Interviewer: How does a binder cover greasy and aromatic side chains while also satisfying the charged groups among them? That is the problem posed by this largely helical site on a MarR family DNA-binding transcriptional regulator from Clostridia.

The target: MKITAMELEQEVYRFADSIKDLLSPEIWENILLDCSKNEMFVLWLLYRQKEANMSQIAEYIHVPLNTATGIIARMEKRALVIRERSTEDKRIVTIQLAEQGMAQMQAAIREFSYYGTQVYEAFTEEEMELFYRMIQKLMEIMRQERKTDTGKPKIKKITIE

The starting 72-residue minibinder: QDDARTLAYLILSALYSFAAYLLAERAAKKFAEDDGGGDEEEEEEVEEALVAAFDRTISNLFDLKDYLYDDQ

In silico complex, binder last:
Amino acid sequence: MKITAMELEQEVYRFADSIKDLLSPEIWENILLDCSKNEMFVLWLLYRQKEANMSQIAEYIHVPLNTATGIIARMEKRALVIRERSTEDKRIVTIQLAEQGMAQMQAAIREFSYYGTQVYEAFTEEEMELFYRMIQKLMEIMRQERKTDTGKPKIKKITIE
Amino acid sequence: QDDARTLAYLILSALYSFAAYLLAERAAKKFAEDDGGGDEEEEEEVEEALVAAFDRTISNLFDLKDYLYDDQ
């Protein structure tokens, strides 16, 4: 049975609608902490390292130093991070997680661990490795089709109603 | 066609990175359960893979969210 381009497009949008329902704004907030991408990565860095200076933060999230300073200032206003004397060298001040930032990062890790456990219990290791390989093949096929086109791939805005 | 292809690619990228995260998490749990698994080099490699997979998963989820909800 041959599937038309319109039928394939409809199946992609149906799948996207299912994903959107699963990742409602409430669930996005539980997973992504109602943070910007850069804010989430700052929380993750500080969670792993306990503290960082502004240069380390800017390097990690790949932004200029003055941009990192602005991000940290906004996160301070939200009580997610604090400036405190380093636990390793009390002569210097570093950025560290505030109590609320620690709690939010722990909650995000619990959500990831919860879904990970559900998948882990539902699938064998072999099934997960097969799934991983299948996705790699699909993405590879999609790249090959782009390479045979004379134009460069474009990213278009998708309107979802 | 291009809109559906772009969306499919974003979905697959998110699934790919999350699967990598789950595989890395399984490997890390095996090291935690195995007292005799004291190979520091292997444990460090698994931990680095876990951090990388988490970073990529988060990035892909933000890209997918932004695409689905269109800069609201």

Designer: Every structure here is computed, and every verdict on binding is a prediction from a modelled interface, not a measurement.

Interviewer: Gain, loss or no change from D55E, in the binder's second helix?

Designer: A predicted gain, and it is carried forward. Asp55 already touches target Phe41 and hydrogen-bonds to Trp44 and Tyr60. Glu55 keeps all that, lies against the Trp44 and Tyr60 rings, and adds a salt bridge to target Arg48. Its extra methylene probably supplies the reach.

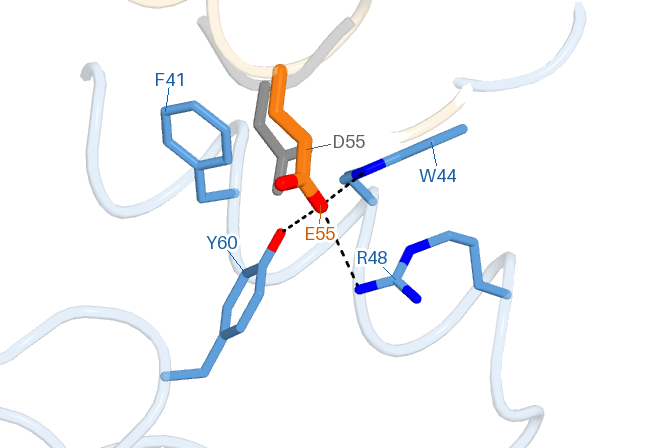
D55E, with the old side chain gray, the new one orange, and target Phe41, Trp44, Arg48 and Tyr60 blue. Here and below, any dashes link polar atoms that lie close in one sampled model; only those that persist from model to model count as bonds in the text.

Interviewer: Is R5L, in the first helix, an upgrade?

Designer: It is predicted to be a sideways move, so Arg5 stays. Arginine hydrogen-bonds to the backbone of target Met142, whereas leucine only grazes that residue. The bond seems dispensable.

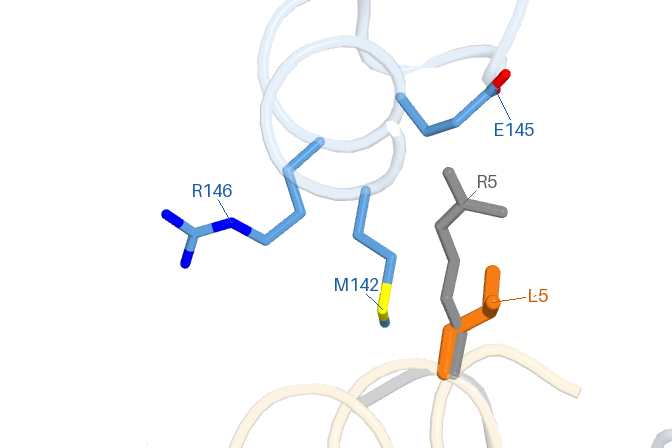
R5L beside target Met142, Glu145 and Arg146.

Interviewer: How does the mutant with R26M and K65L rank against the best design so far?

Designer: Below it in predicted binding. Arg26, in the first helix, meets target Tyr120, Glu125 and the Phe123 backbone; Lys65, in the second, rests on target Trp28 and Leu32. Neither replacement holds a lasting contact and the binder shifts, though the blame cannot be divided.

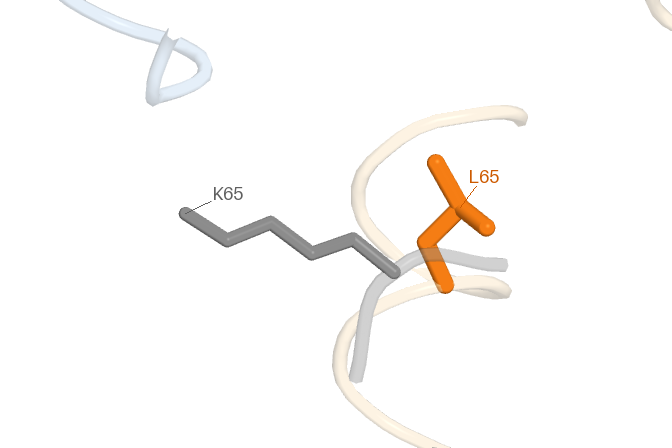
K65L, with the old binder overlaid on the new pose and no target residue near enough to draw.

Interviewer: Is binding better after F62L and Y69A?

Designer: No, it is predicted to be far worse. On the second helix, Phe62 nestles among target Leu32, Cys35, Ser36, Lys37 and Met40, while Tyr69 touches target Lys20. Smaller side chains may leave gaps, but the mutant cannot be placed reliably.

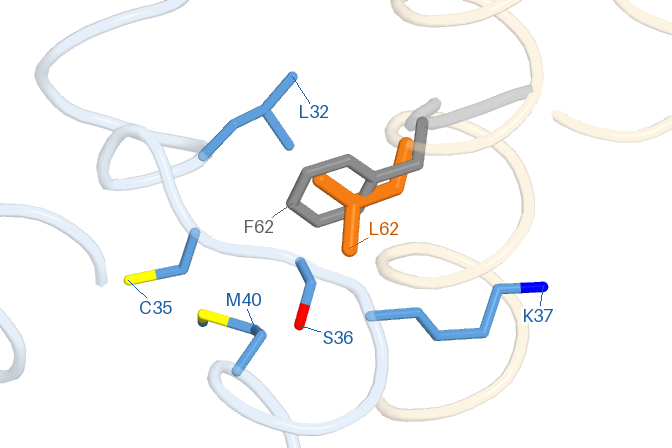
F62L with target Leu32, Cys35, Ser36, Lys37 and Met40.

Interviewer: Which way do Y16F and E55N shift affinity?

Designer: Sharply downward, by prediction. Phe16 preserves tyrosine's packing from the first helix but loses the hydrogen bond to target Tyr132. The shorter, neutral Asn55 loses the bond to target Trp44 and the bridge to Arg48. Either substitution could be responsible.

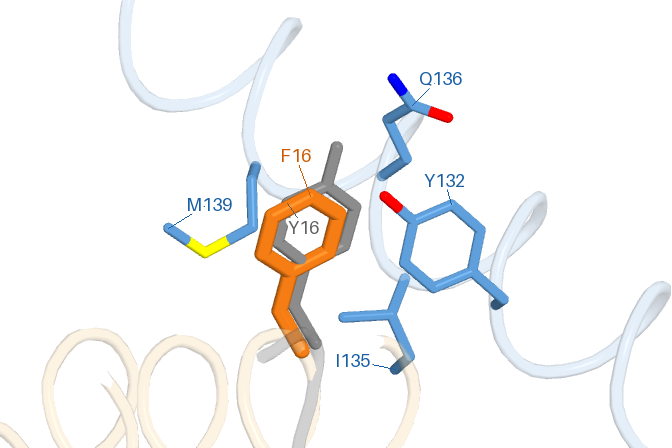
Y16F with target Tyr132, Ile135, Gln136 and Met139.

Interviewer: Does E55L alone make a stronger binder or a weaker one?

Designer: A far weaker one is predicted, with no trustworthy bound arrangement. Leucine cannot reproduce glutamate's polar bonds to target Trp44, Tyr60 and Arg48, which suggests that greasy bulk is not enough here.

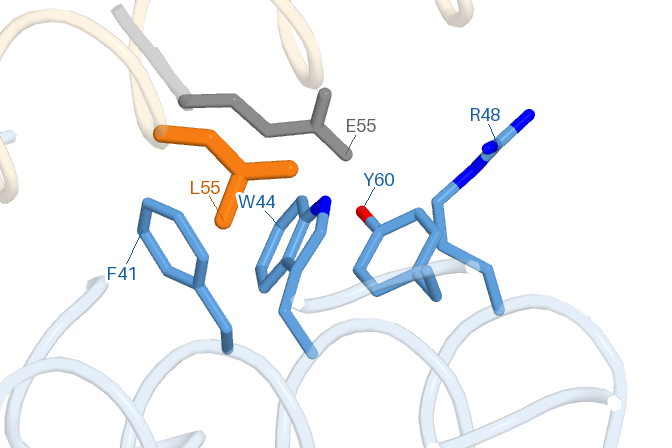
E55L with target Phe41, Trp44, Arg48 and Tyr60.

Interviewer: Do K30V and L68I bring a gain, a loss or no change?

Designer: A large predicted loss. Ile68, late in the second helix, touches target Lys20 as leucine does, but Val30 forfeits lysine's salt bridge to target Glu125. Binder Arg5 and Tyr9 also lose contacts, so that bridge may be only part of the explanation.

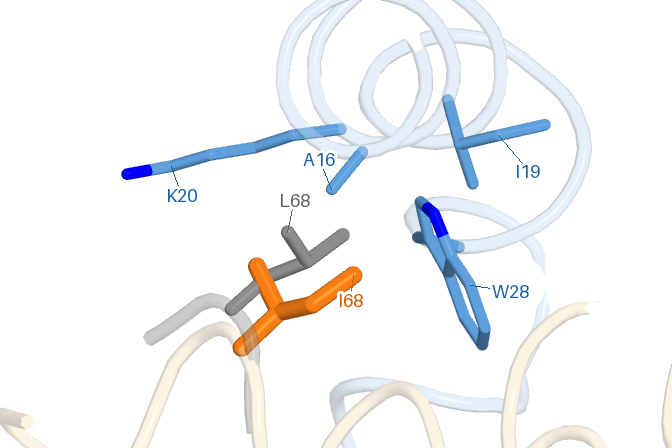
L68I near target Ala16, Ile19, Lys20 and Trp28.

Interviewer: Is L12E with K65N an upgrade?

Designer: No, a steep downgrade in the model. Leu12, in the first helix, lies against target Ile135 and Met139, and glutamate puts a charge on that oily patch, probably at a cost in lost hydration. Asn65 may contribute too, keeping target Trp28 but losing Leu32.

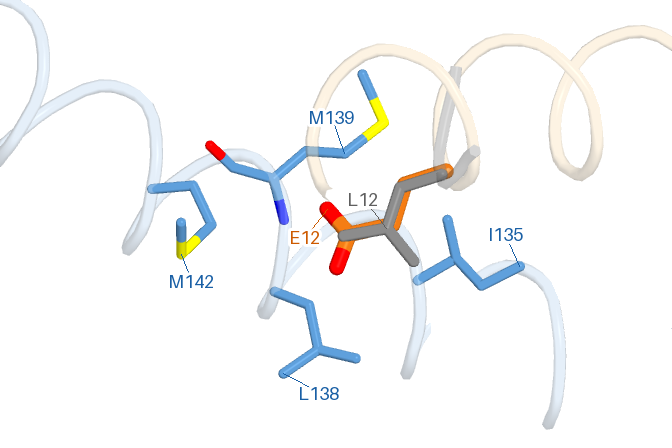
L12E among target Ile135, Leu138, Met139 and Met142.

Interviewer: Where does the mutant with Y16K and L22S rank?

Designer: Above the best design so far in predicted binding, so both substitutions join Glu55. Lys16 retains tyrosine's packing against target Tyr132, Ile135, Gln136 and Met139, without the hydrogen bond. Further along the helix, Ser22 only brushes target Gly116, Val119 and Met128, where leucine sits snugly. These contacts do not explain the gain.

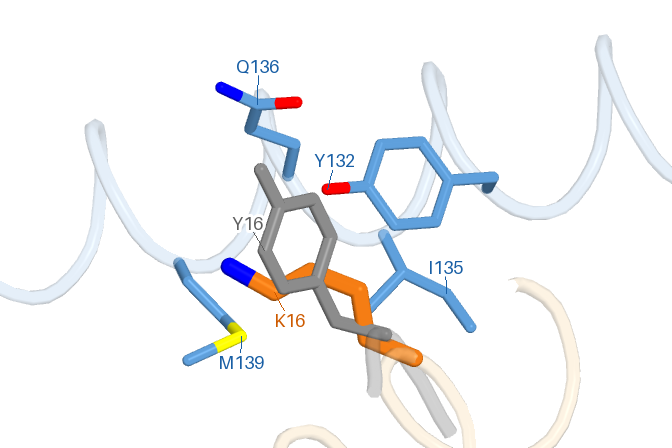
Y16K with target Tyr132, Ile135, Gln136 and Met139.

Interviewer: Does binding improve with E25D and K65Y?

Designer: No, it is expected to worsen. Glu25, in the first helix, hydrogen-bonds to target Ser113, and aspartate appears too short to do so. Tyr65 meets target Trp28 as lysine does, gaining no new partner. Their separate effects are unknown.

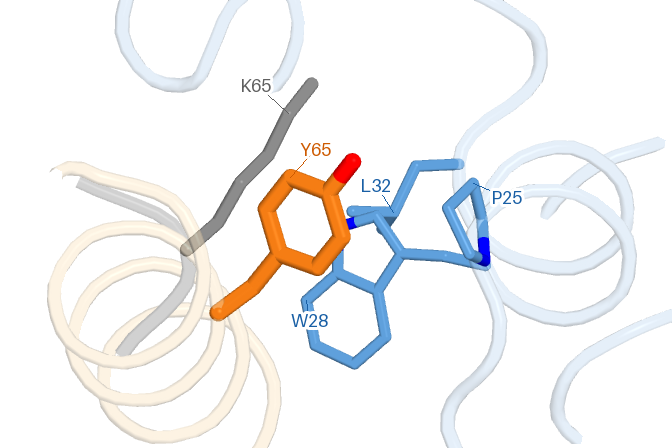
K65Y near target Pro25, Trp28 and Leu32.

Interviewer: In which direction do E25T and E55V move affinity?

Designer: Downward, the model predicts. Thr25 trades the bond to target Ser113 for contact with Tyr120. Val55 still touches target Phe41 and Trp44 but makes no hydrogen bonds or salt bridge. That fits a preference for glutamate at 55, although this pair cannot isolate it.

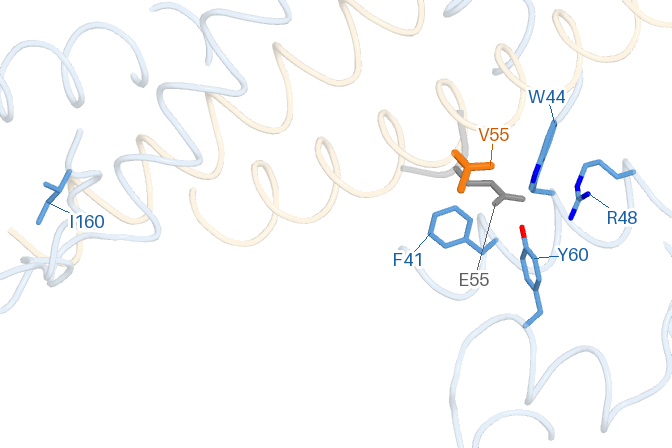
E55V with target Phe41, Trp44, Arg48, Tyr60 and Ile160.

Interviewer: Stronger or weaker with A19L and V51I?

Designer: Stronger by prediction, and both are kept. Leu19, in the first helix, retains target Phe131 and Tyr132 as partners; Ile51, in the second, retains target Trp44 and Arg48. The larger side chains may fill space better, and binder Lys29 gains a hydrogen bond to target Tyr120. Neither substitution can claim the credit alone.

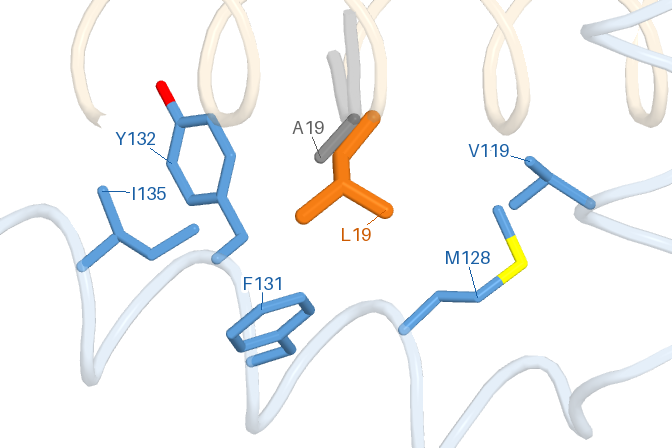
A19L among target Val119, Met128, Phe131, Tyr132 and Ile135.

Interviewer: Gain, loss or no change from A20W with F54M?

Designer: A predicted loss. Trp20, in the first helix, leans on target Tyr132, which alanine hardly reaches. In the second, Met54 keeps target Trp44 and Phe112 but loses phenylalanine's contact with Met105. The missing ring or the added bulk could be at fault.

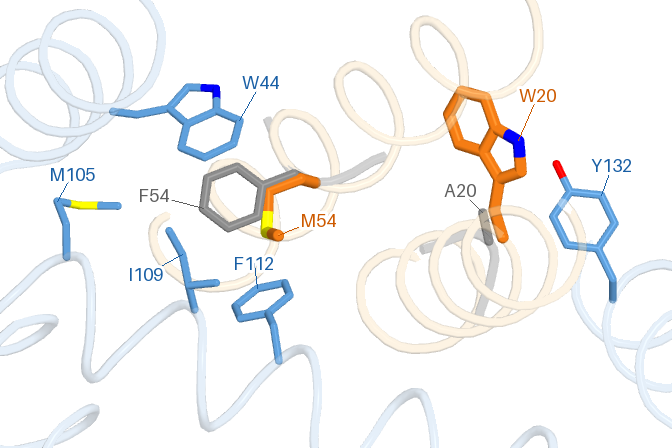
F54M and A20W with target Trp44, Met105, Ile109, Phe112 and Tyr132.

Interviewer: Is L23Y an upgrade?

Designer: Predicted binding is about the same, so Leu23 stays. Both side chains reach from the first helix to target Glu125, Met128 and Glu129. Tyrosine adds a hydrogen bond to Glu129, perhaps merely replacing one made with water.

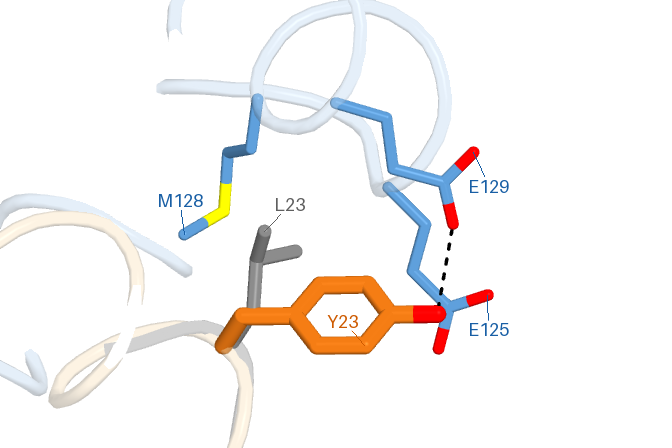
L23Y beside target Glu125, Met128 and Glu129.

Interviewer: How should A28F be ranked?

Designer: About level with the best design so far in the model, and it is not kept. Neither alanine nor phenylalanine engages the target consistently from this first-helix position, so the ring apparently has nothing to grip.

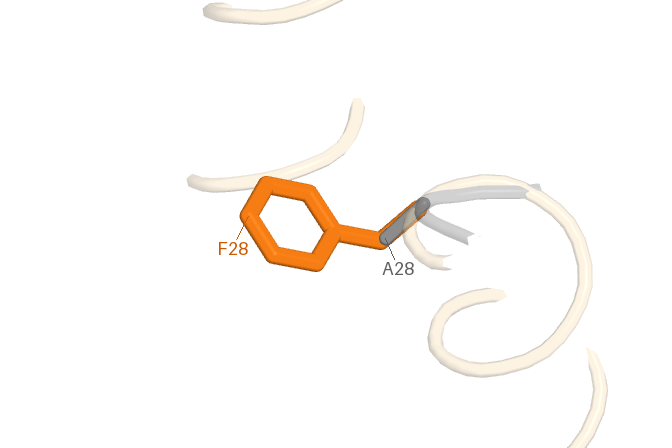
A28F, with no target residue close enough to draw.

Interviewer: Is binding better after K16P, or not?

Designer: It is predicted to be much worse. Lys16 lies along target Tyr132, Ile135 and Gln136, while proline keeps only Ile135. Proline also lacks the backbone hydrogen that a helix relies on, so it may distort the first helix.

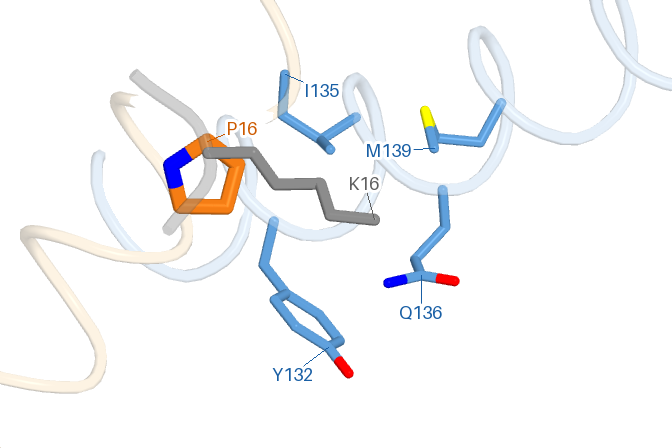
K16P with target Tyr132, Ile135, Gln136 and Met139.

Interviewer: Which design comes out best overall?

Designer: The one carrying Y16K, A19L, L22S, V51I and D55E. It is predicted to bind far better than the start, with a confidently modelled interface.

Its sequence: QDDARTLAYLILSALKSFLAYSLAERAAKKFAEDDGGGDEEEEEEVEEALIAAFERTISNLFDLKDYLYDDQ

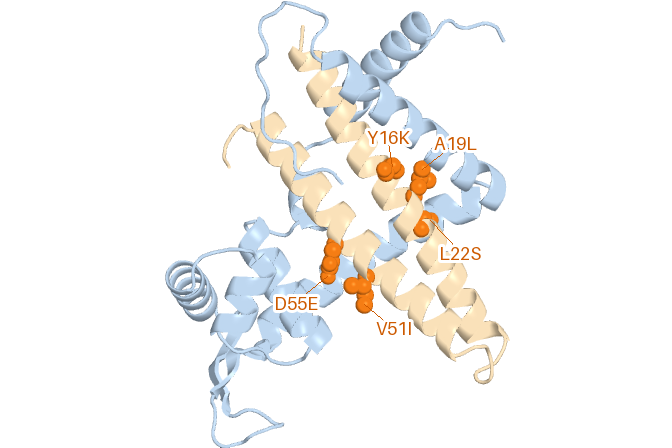
The whole final complex, with the target pale blue, the binder pale orange and side chains that differ from the start as orange spheres.

Interviewer: So what does this target want from a binder?

Designer: The predictions most clearly favor glutamate at binder position 55, long enough to join target Trp44, Tyr60 and Arg48. They also favor hydrophobic binder residues at 12, 19 and 51 and aromatic ones at 54, 62 and 69. Polar support comes from binder Glu25 facing target Ser113, and binder Arg26 and Lys30 near target Glu125, while binder Lys65 lies against target Trp28. Except at 55, that evidence comes from paired substitutions and is less certain.

Binder position 16 accepts tyrosine or lysine, and extra aromatic bulk at 23 or 28 brings no predicted benefit. The models advise against proline at 16, an uncharged side chain at 55 and, more tentatively, a charge at 12.